# Tuning a minibinder against a macro domain-containing protein

The starting design is an 81-residue minibinder that rests its second and third helices, and the loop between them, against a macro domain-containing protein. All structures and binding outcomes here come from computation, and none has been measured.

Target sequence: MIGIVEGNLLEATEQVIVQQVNCQGVMGSGLAKQIRAKHPEVYRMYQAQCHGKRPQDLLGSIHAVYLRDENSKPEDKYEYVVNIFGQLNYGRENVLYTNYEALRKGLAVLRDDASALGISIAIPYNLGCGLANGDWDNVVYPMIQDIFKDYGVTIYKYEG

Starting binder: MKVLKKFKNNPAFFSALKRILQRFGTPFNMGEKGLLKMLKRLAKRYGVTDVDEGDLRRLARKLMKAKSPEEVEEVLEEFDD

In silico complex, binder last:
Amino acid sequence: MIGIVEGNLLEATEQVIVQQVNCQGVMGSGLAKQIRAKHPEVYRMYQAQCHGKRPQDLLGSIHAVYLRDENSKPEDKYEYVVNIFGQLNYGRENVLYTNYEALRKGLAVLRDDASALGISIAIPYNLGCGLANGDWDNVVYPMIQDIFKDYGVTIYKYEG
Amino acid sequence: MKVLKKFKNNPAFFSALKRILQRFGTPFNMGEKGLLKMLKRLAKRYGVTDVDEGDLRRLARKLMKAKSPEEVEEVLEEFDD
């Protein structure tokens, strides 16, 4: 069952937190900027991944960054940040940047990997729906419900 | 010892490991400790009980030498003979 809780994703108690990223190597706004600030290694590894591949080869894939190396702080409950390459480009125009097929592919891979590892997943409310302009109510939330119907996730909604 | 032969006796474990390493980054992304923790999780999940932590650590160290997804696959395939 999908749970929605009020809370900050960056304080999640699950083992994985998730974000949608572009394929151009920029984490400049919204949740991505907050993750970059809190976990600079996530940004560095994400940039390295983008540098080594063409943007179209990244689209629809995921990249997990493990946070528990010798420099990581144990205070966070989550151990991974998973980047889902759910959009090719980024911008501030009122156009759809989210590629729903890519987001679905990434979520499905994440579900398979997480269930194989036996680890829990935290997803941000409005994943792919901020500046990327995805439709949460009619597309992304139903997509999450479908993919995770047999392996539950927690959706974090930050309301203040 | 015959560490990698033990792993090949569990084809579901091997298949999952190959797929997950490709998507969860390269071994250098995780370091040896992270990779070992992931291997332990997979071994537990797939019921791999005839492999001890030393065996898993040796596999992790061998995988740490891989610099690309192709090299990871080569490490895992060295034991087809």

The binder's Ile20, Phe24 and Leu42 gather around Leu117 on a target helix, while its loop reaches the strand carrying target Ala64 and Tyr66. Salt bridges join binder Arg23 to target Asp113, and binder Lys37 and Arg41 to target Glu79. Every mutation is in the binder and is made on the baseline, meaning the best design so far.

## The helices facing target Leu117 and Glu79

I20V+M38R has a predicted consequence for complex formation: a loss. In the baseline, Ile20 lies against target Asp113 and Leu117, and Met38 grazes target Tyr80 and Leu117. The mutant has no reliable placement, so the effects of the shorter side chain and the new charge cannot be separated.

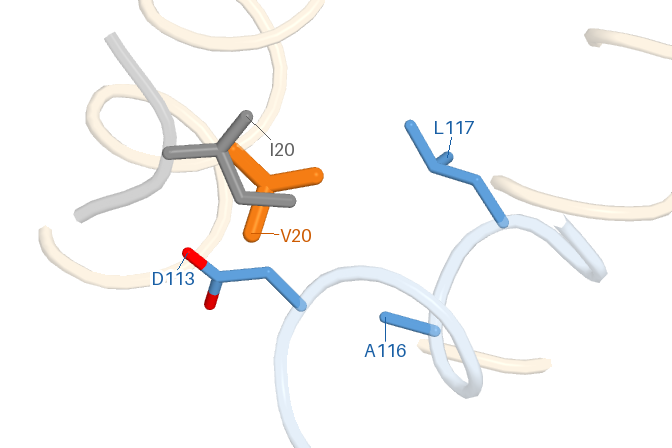
I20V beside target Asp113, Ala116 and Leu117, with the old side chain gray, the new one orange and target residues blue. The close-ups each come from a single predicted structure, whose polar contacts are dashed; the discussion ignores those that don't recur across predictions.

Carrying K37G, the modelled complex appears less stable than the baseline. Glycine cannot keep the salt bridge to target Glu79 and tends to loosen helices. Either could explain why no convincing bound arrangement emerges.

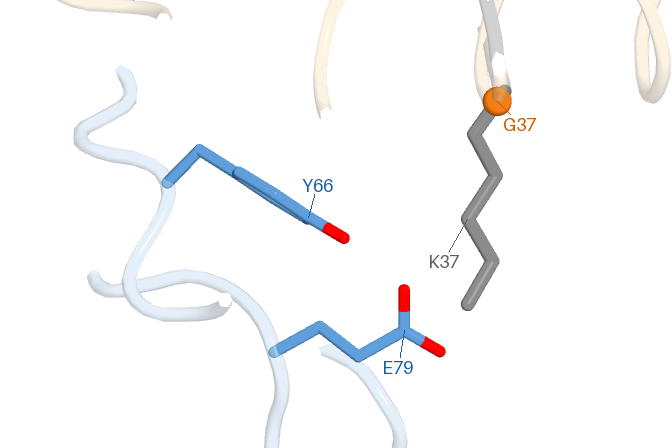
K37G with target Tyr66 and Glu79.

According to the prediction, R41M binds worse than the baseline. Arg41 pairs with target Glu79 and leans on target Ile119. Methionine offers a long chain without the charge, and the mutant's position becomes uncertain, suggesting that the charge matters.

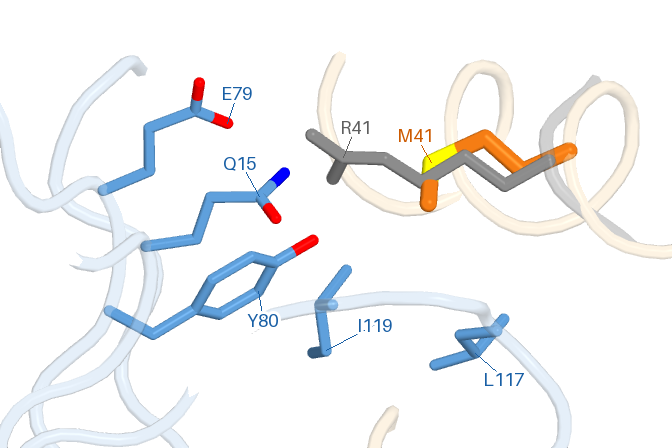
R41M among target Gln15, Glu79, Tyr80, Leu117 and Ile119.

For F28Y+M38R, the computed effect on binding is a loss. Phe28 only brushes target Met45, and the mutant gives no trustworthy contacts to compare. Arginine near target Tyr80 and Leu117 is again a suspect, since charge suits nonpolar surroundings poorly, but it is not isolated here.

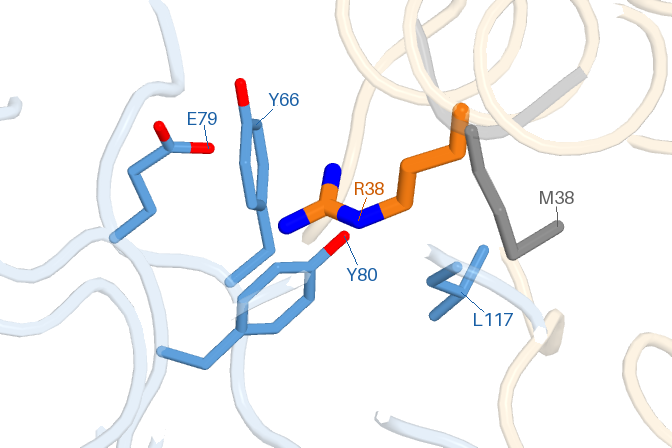
M38R, laid onto the earlier design's pose, with target Tyr66, Glu79, Tyr80 and Leu117.

With L42I, the predicted complex looks more stable than the baseline. Leucine touches target Ala116 and Leu117. Isoleucine keeps Leu117, while binder Tyr46 takes over the contact with Ala116. Moving the side-chain branch may let these helices fit together better. L42I is carried forward.

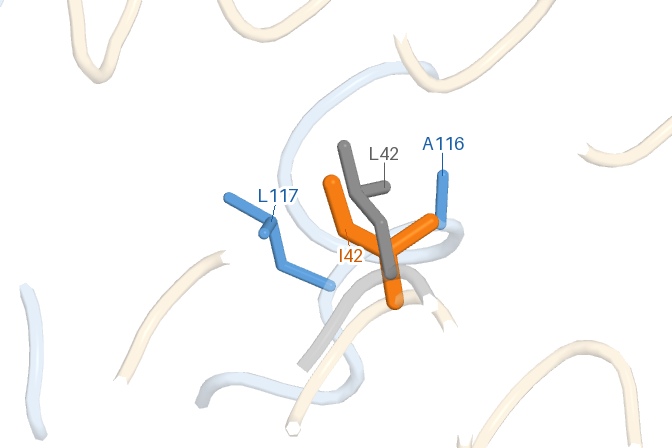
L42I against target Ala116 and Leu117.

## The binder's loop and the start of its third helix

E32H is predicted to bind worse than the new baseline. Glu32 makes a backbone hydrogen bond to target Glu70, whereas histidine holds no lasting contact, and binder Asn29 leaves target Met45. Because the lost bond involves backbone, a local shift seems plausible.

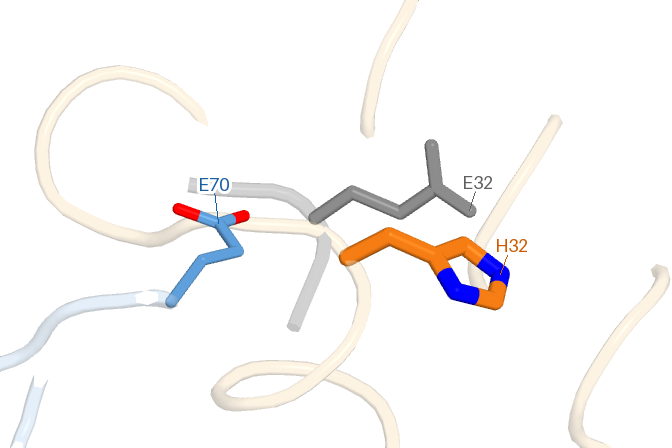
E32H near target Glu70.

M30R comes out as a loss for modelled complex formation. Met30 rests on the ring of target Tyr66, and with arginine the binder cannot be placed reliably. This spot may prefer an uncharged, hydrophobic side chain.

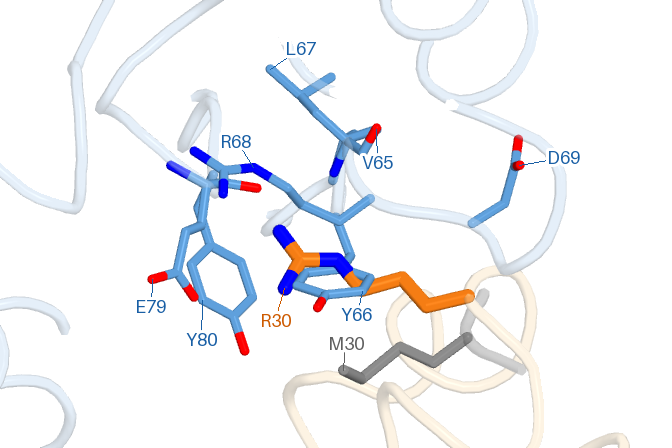
M30R, laid onto the earlier design's pose, with target Val65 through Asp69, Glu79 and Tyr80.

Carrying N29Y, the computed complex appears less stable than the baseline. Asn29 sits against target Met45. The larger ring may be hard to accommodate, though the mutant's placement is too uncertain to tell.

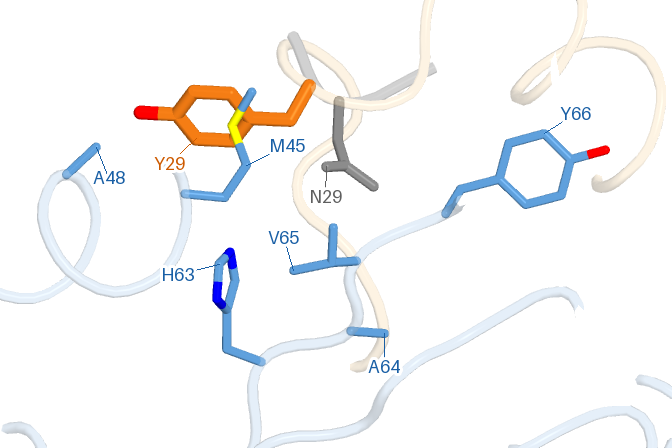
N29Y with target Met45, Ala48 and His63 through Tyr66.

According to the prediction, N29Y+K33Y binds far better than the baseline. Tyr29 keeps the contact with target Met45 and adds Ala48. Where Lys33 meets only target Glu70, Tyr33 spreads across Tyr66, Arg68, Asp69 and Glu70. Binder Phe24 gains contact with target Ile62, which binder Arg23 gives up, and forms a backbone-to-backbone hydrogen bond with target Ala64. Binder Thr26 also hydrogen-bonds to target His63.

Since N29Y alone is unfavorable, K33Y makes the difference in this background, perhaps by anchoring the loop with a broad ring. Whether it needs Tyr29 is untested. Both mutations join the baseline.

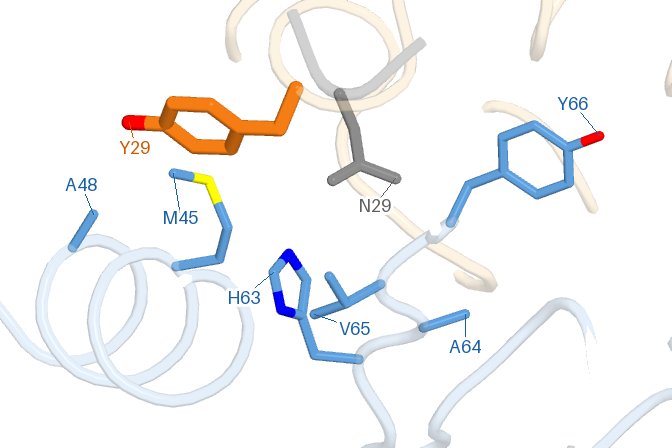
N29Y in the double mutant, with target Met45, Ala48 and His63 through Tyr66.

## Along the binder's third helix

The predicted consequence of L35Y is a large loss in binding. Neither side chain holds a target contact, yet the loop's hydrogen bonds to target Ala64 and His63 disappear, while binder Ile20 picks up target Ala116. The bulkier residue probably acts indirectly, by disturbing the binder's own packing.

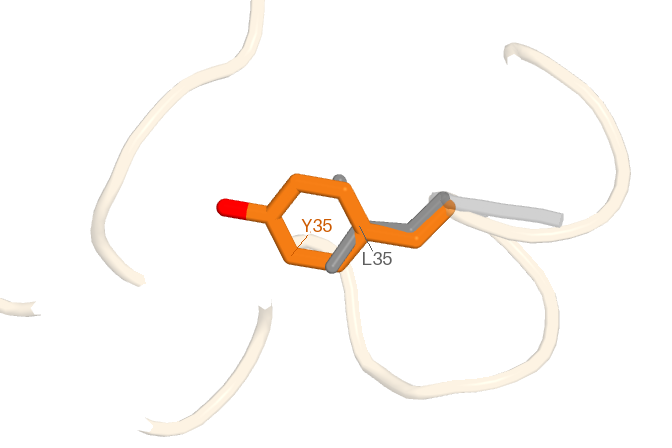
L35Y, with no target residue close enough to draw.

With R45W, the modelled complex appears far less stable than the baseline. Arg45 hydrogen-bonds to the backbone of target Ser115 and lies over Ala116 and Gly118, where the target helix ends. Exposed carbonyls at such an end suit a flexible, positive donor. Rigid tryptophan is presumably a poor substitute, and no dependable pose results.

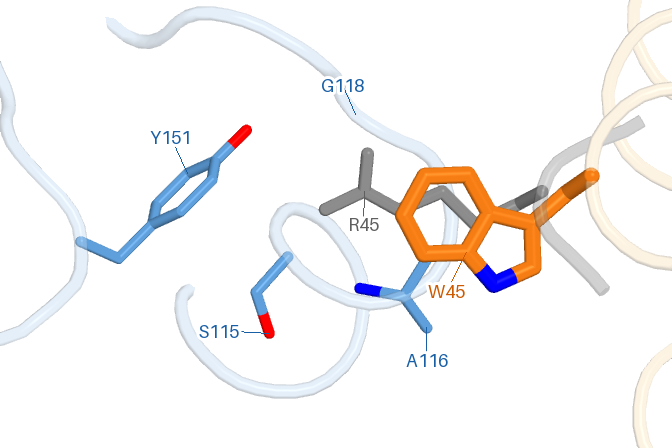
R45W with target Ser115, Ala116, Gly118 and Tyr151.

M38I+R45N is expected to bind far worse than the baseline. Ile38, like methionine, only skims target Tyr80 and Leu117. Asn45 bonds to the backbone of target Ser115 and Ala116 but misses Gly118. Binder Arg41 gains a hydrogen bond to target Tyr80, while the binder's loop loses target His63 and Ala48. The new bonds apparently do not compensate, and neither mutation can be blamed alone.

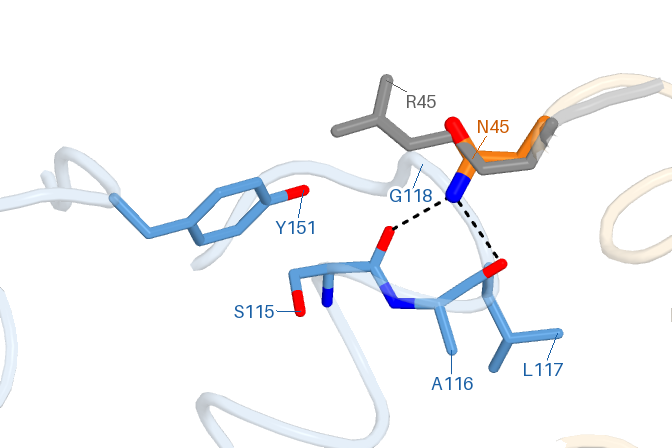
R45N with target Ser115 through Gly118 and Tyr151.

## Around the target's Ala64 strand and the adjoining loop

For F24Y+G25N, the computed result is a loss in binding. Phe24 nestles among target Ile62, Ala64, Tyr80, Val82, Asp113 and Leu117, but tyrosine keeps only Ala64, Tyr80 and Asp113. Gly25 lightly touches target His63 and Ala64, whereas Asn25 meets target Met45. The loop's hydrogen bonds to the strand vanish. A hydroxyl in a largely nonpolar pocket or the loss of glycine's flexibility could be responsible.

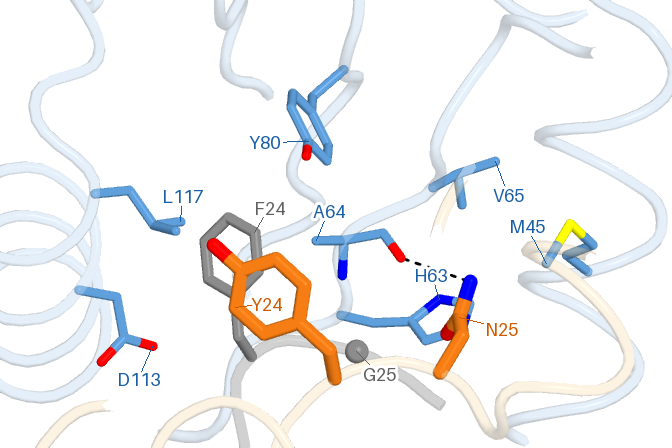
F24Y+G25N with target Met45, His63 through Val65, Tyr80, Asp113 and Leu117.

Carrying Y33N, the predicted complex is far less stable than the baseline. Asparagine keeps none of the ring's contacts with target Tyr66 and Arg68 through Glu70. The binder's loop also loses target Ile62 and its hydrogen bonds to His63 and Ala64, which supports reading Tyr33 as an anchor.

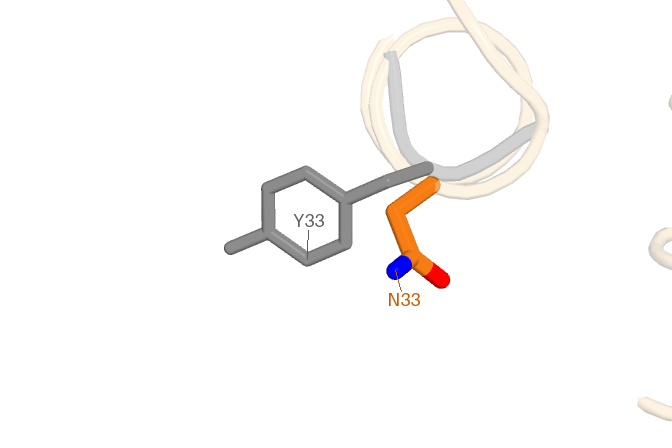
Y33N, with the old binder laid onto the new pose and no target residue close enough to draw.

## The two flanks, at the target helix and Tyr66

According to the prediction, I20V binds better than the baseline. Valine touches target Asp113 and Leu117 just as isoleucine does, so the contacts do not explain the gain. The result casts more suspicion on M38R in I20V+M38R, although the background has changed since then. I20V is kept.

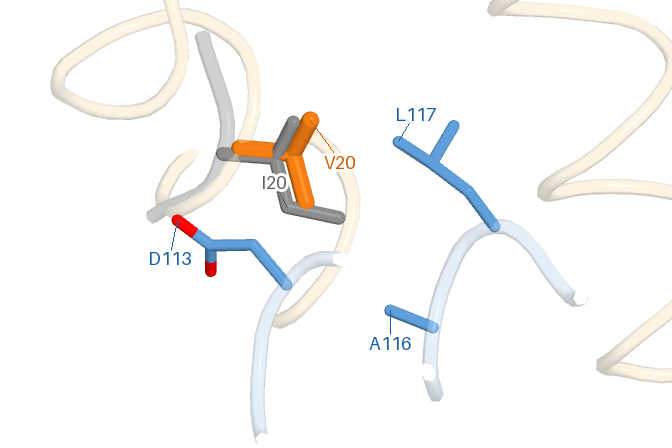
I20V beside target Asp113, Ala116 and Leu117.

R23N+G34N brings a large predicted loss in complex formation. Arg23 touches target Val109 and forms a salt bridge with Asp113. Asn23 instead touches target Ile62 and hydrogen-bonds to Asp113 and, backbone to backbone, Ala64. Asn34 presses on target Tyr66, which glycine hardly reaches. Binder Arg19 and Arg45 gain contacts on the target helix, but Phe24 and Thr26 lose their hydrogen bonds to the strand.

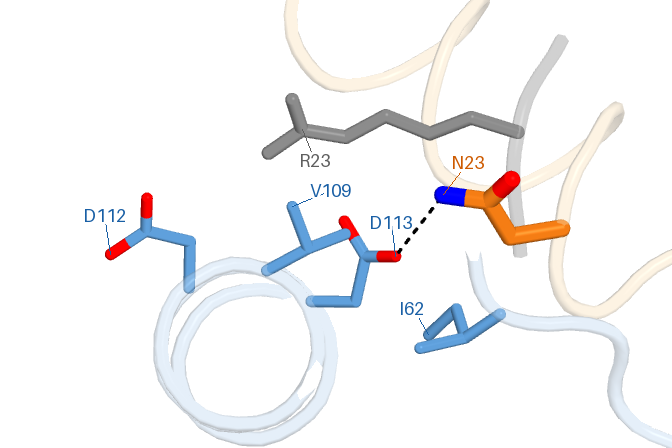
R23N with target Ile62, Val109, Asp112 and Asp113.

With G34N alone, the modelled complex also appears far less stable than the baseline. Asn34 contacts and hydrogen-bonds to target Tyr66, and binder Arg23 replaces Phe24 on target Ile62. The same loop hydrogen bonds break. A side chain here may wedge the partners out of register, which could account for the double mutant's result without R23N.

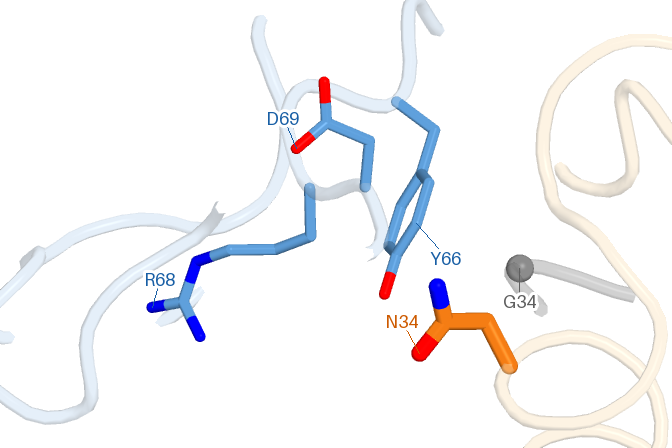
G34N with target Tyr66, Arg68 and Asp69.

M30S+R45Q is predicted to bind worse than the baseline. Met30 covers target Tyr66 and Tyr80, while serine merely grazes Tyr66. Gln45 retains target Ser115 and Ala116 but loses Gly118. Binder Arg41 gains a hydrogen bond to target Tyr80, and binder Thr26 loses its bond to target His63. Reduced packing at either mutated site could explain the outcome.

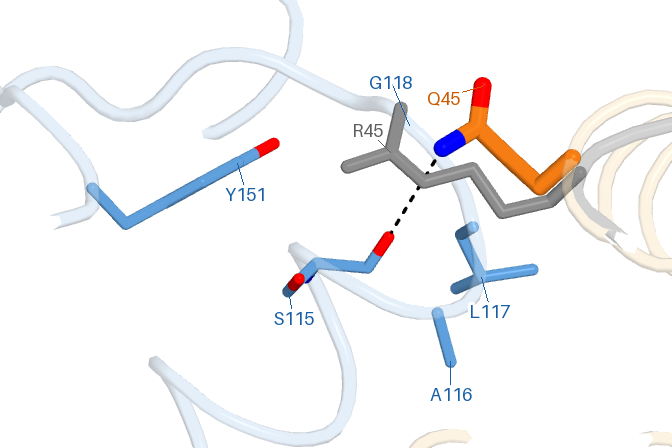
R45Q with target Ser115 through Gly118 and Tyr151.

## The whole interface

The best design carries I20V+N29Y+K33Y+L42I. It is predicted to bind far better than the starting design, with a confidently modelled interface.

Final binder: MKVLKKFKNNPAFFSALKRVLQRFGTPFYMGEYGLLKMLKRIAKRYGVTDVDEGDLRRLARKLMKAKSPEEVEEVLEEFDD

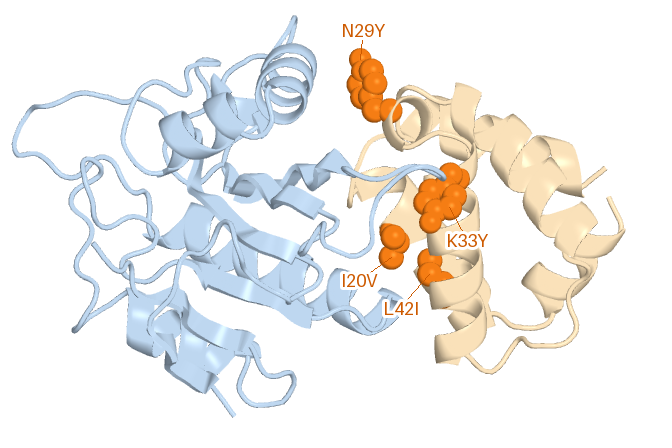
The final complex, with the target pale blue, the binder pale orange and side chains that differ from the start as orange spheres.

The predictions favor a hydrophobic center, with binder Val20, Phe24, Met38 and Ile42 around target Leu117. Beside it, they favor an aromatic ring at binder position 33 across target Tyr66 and the following loop, supported by hydrophobic Met30 and compact Gly34. Binder Tyr29 is favorable only in the company of Tyr33. At the rim, the preferred design has long, positive side chains: Arg19 and Arg23 for target Asp113, Lys37 and Arg41 for target Glu79, and Arg45 for the target backbone at Ser115.

The predictions argue against removing the charges facing target Glu79, putting arginine at binder position 30 and probably 38, or adding bulk at 34, 35 and 45. Above all, they favor keeping the hydrogen bonds from binder Phe24 and Thr26 to target Ala64 and His63. Mutants that lose either fare worse even when they gain contacts elsewhere.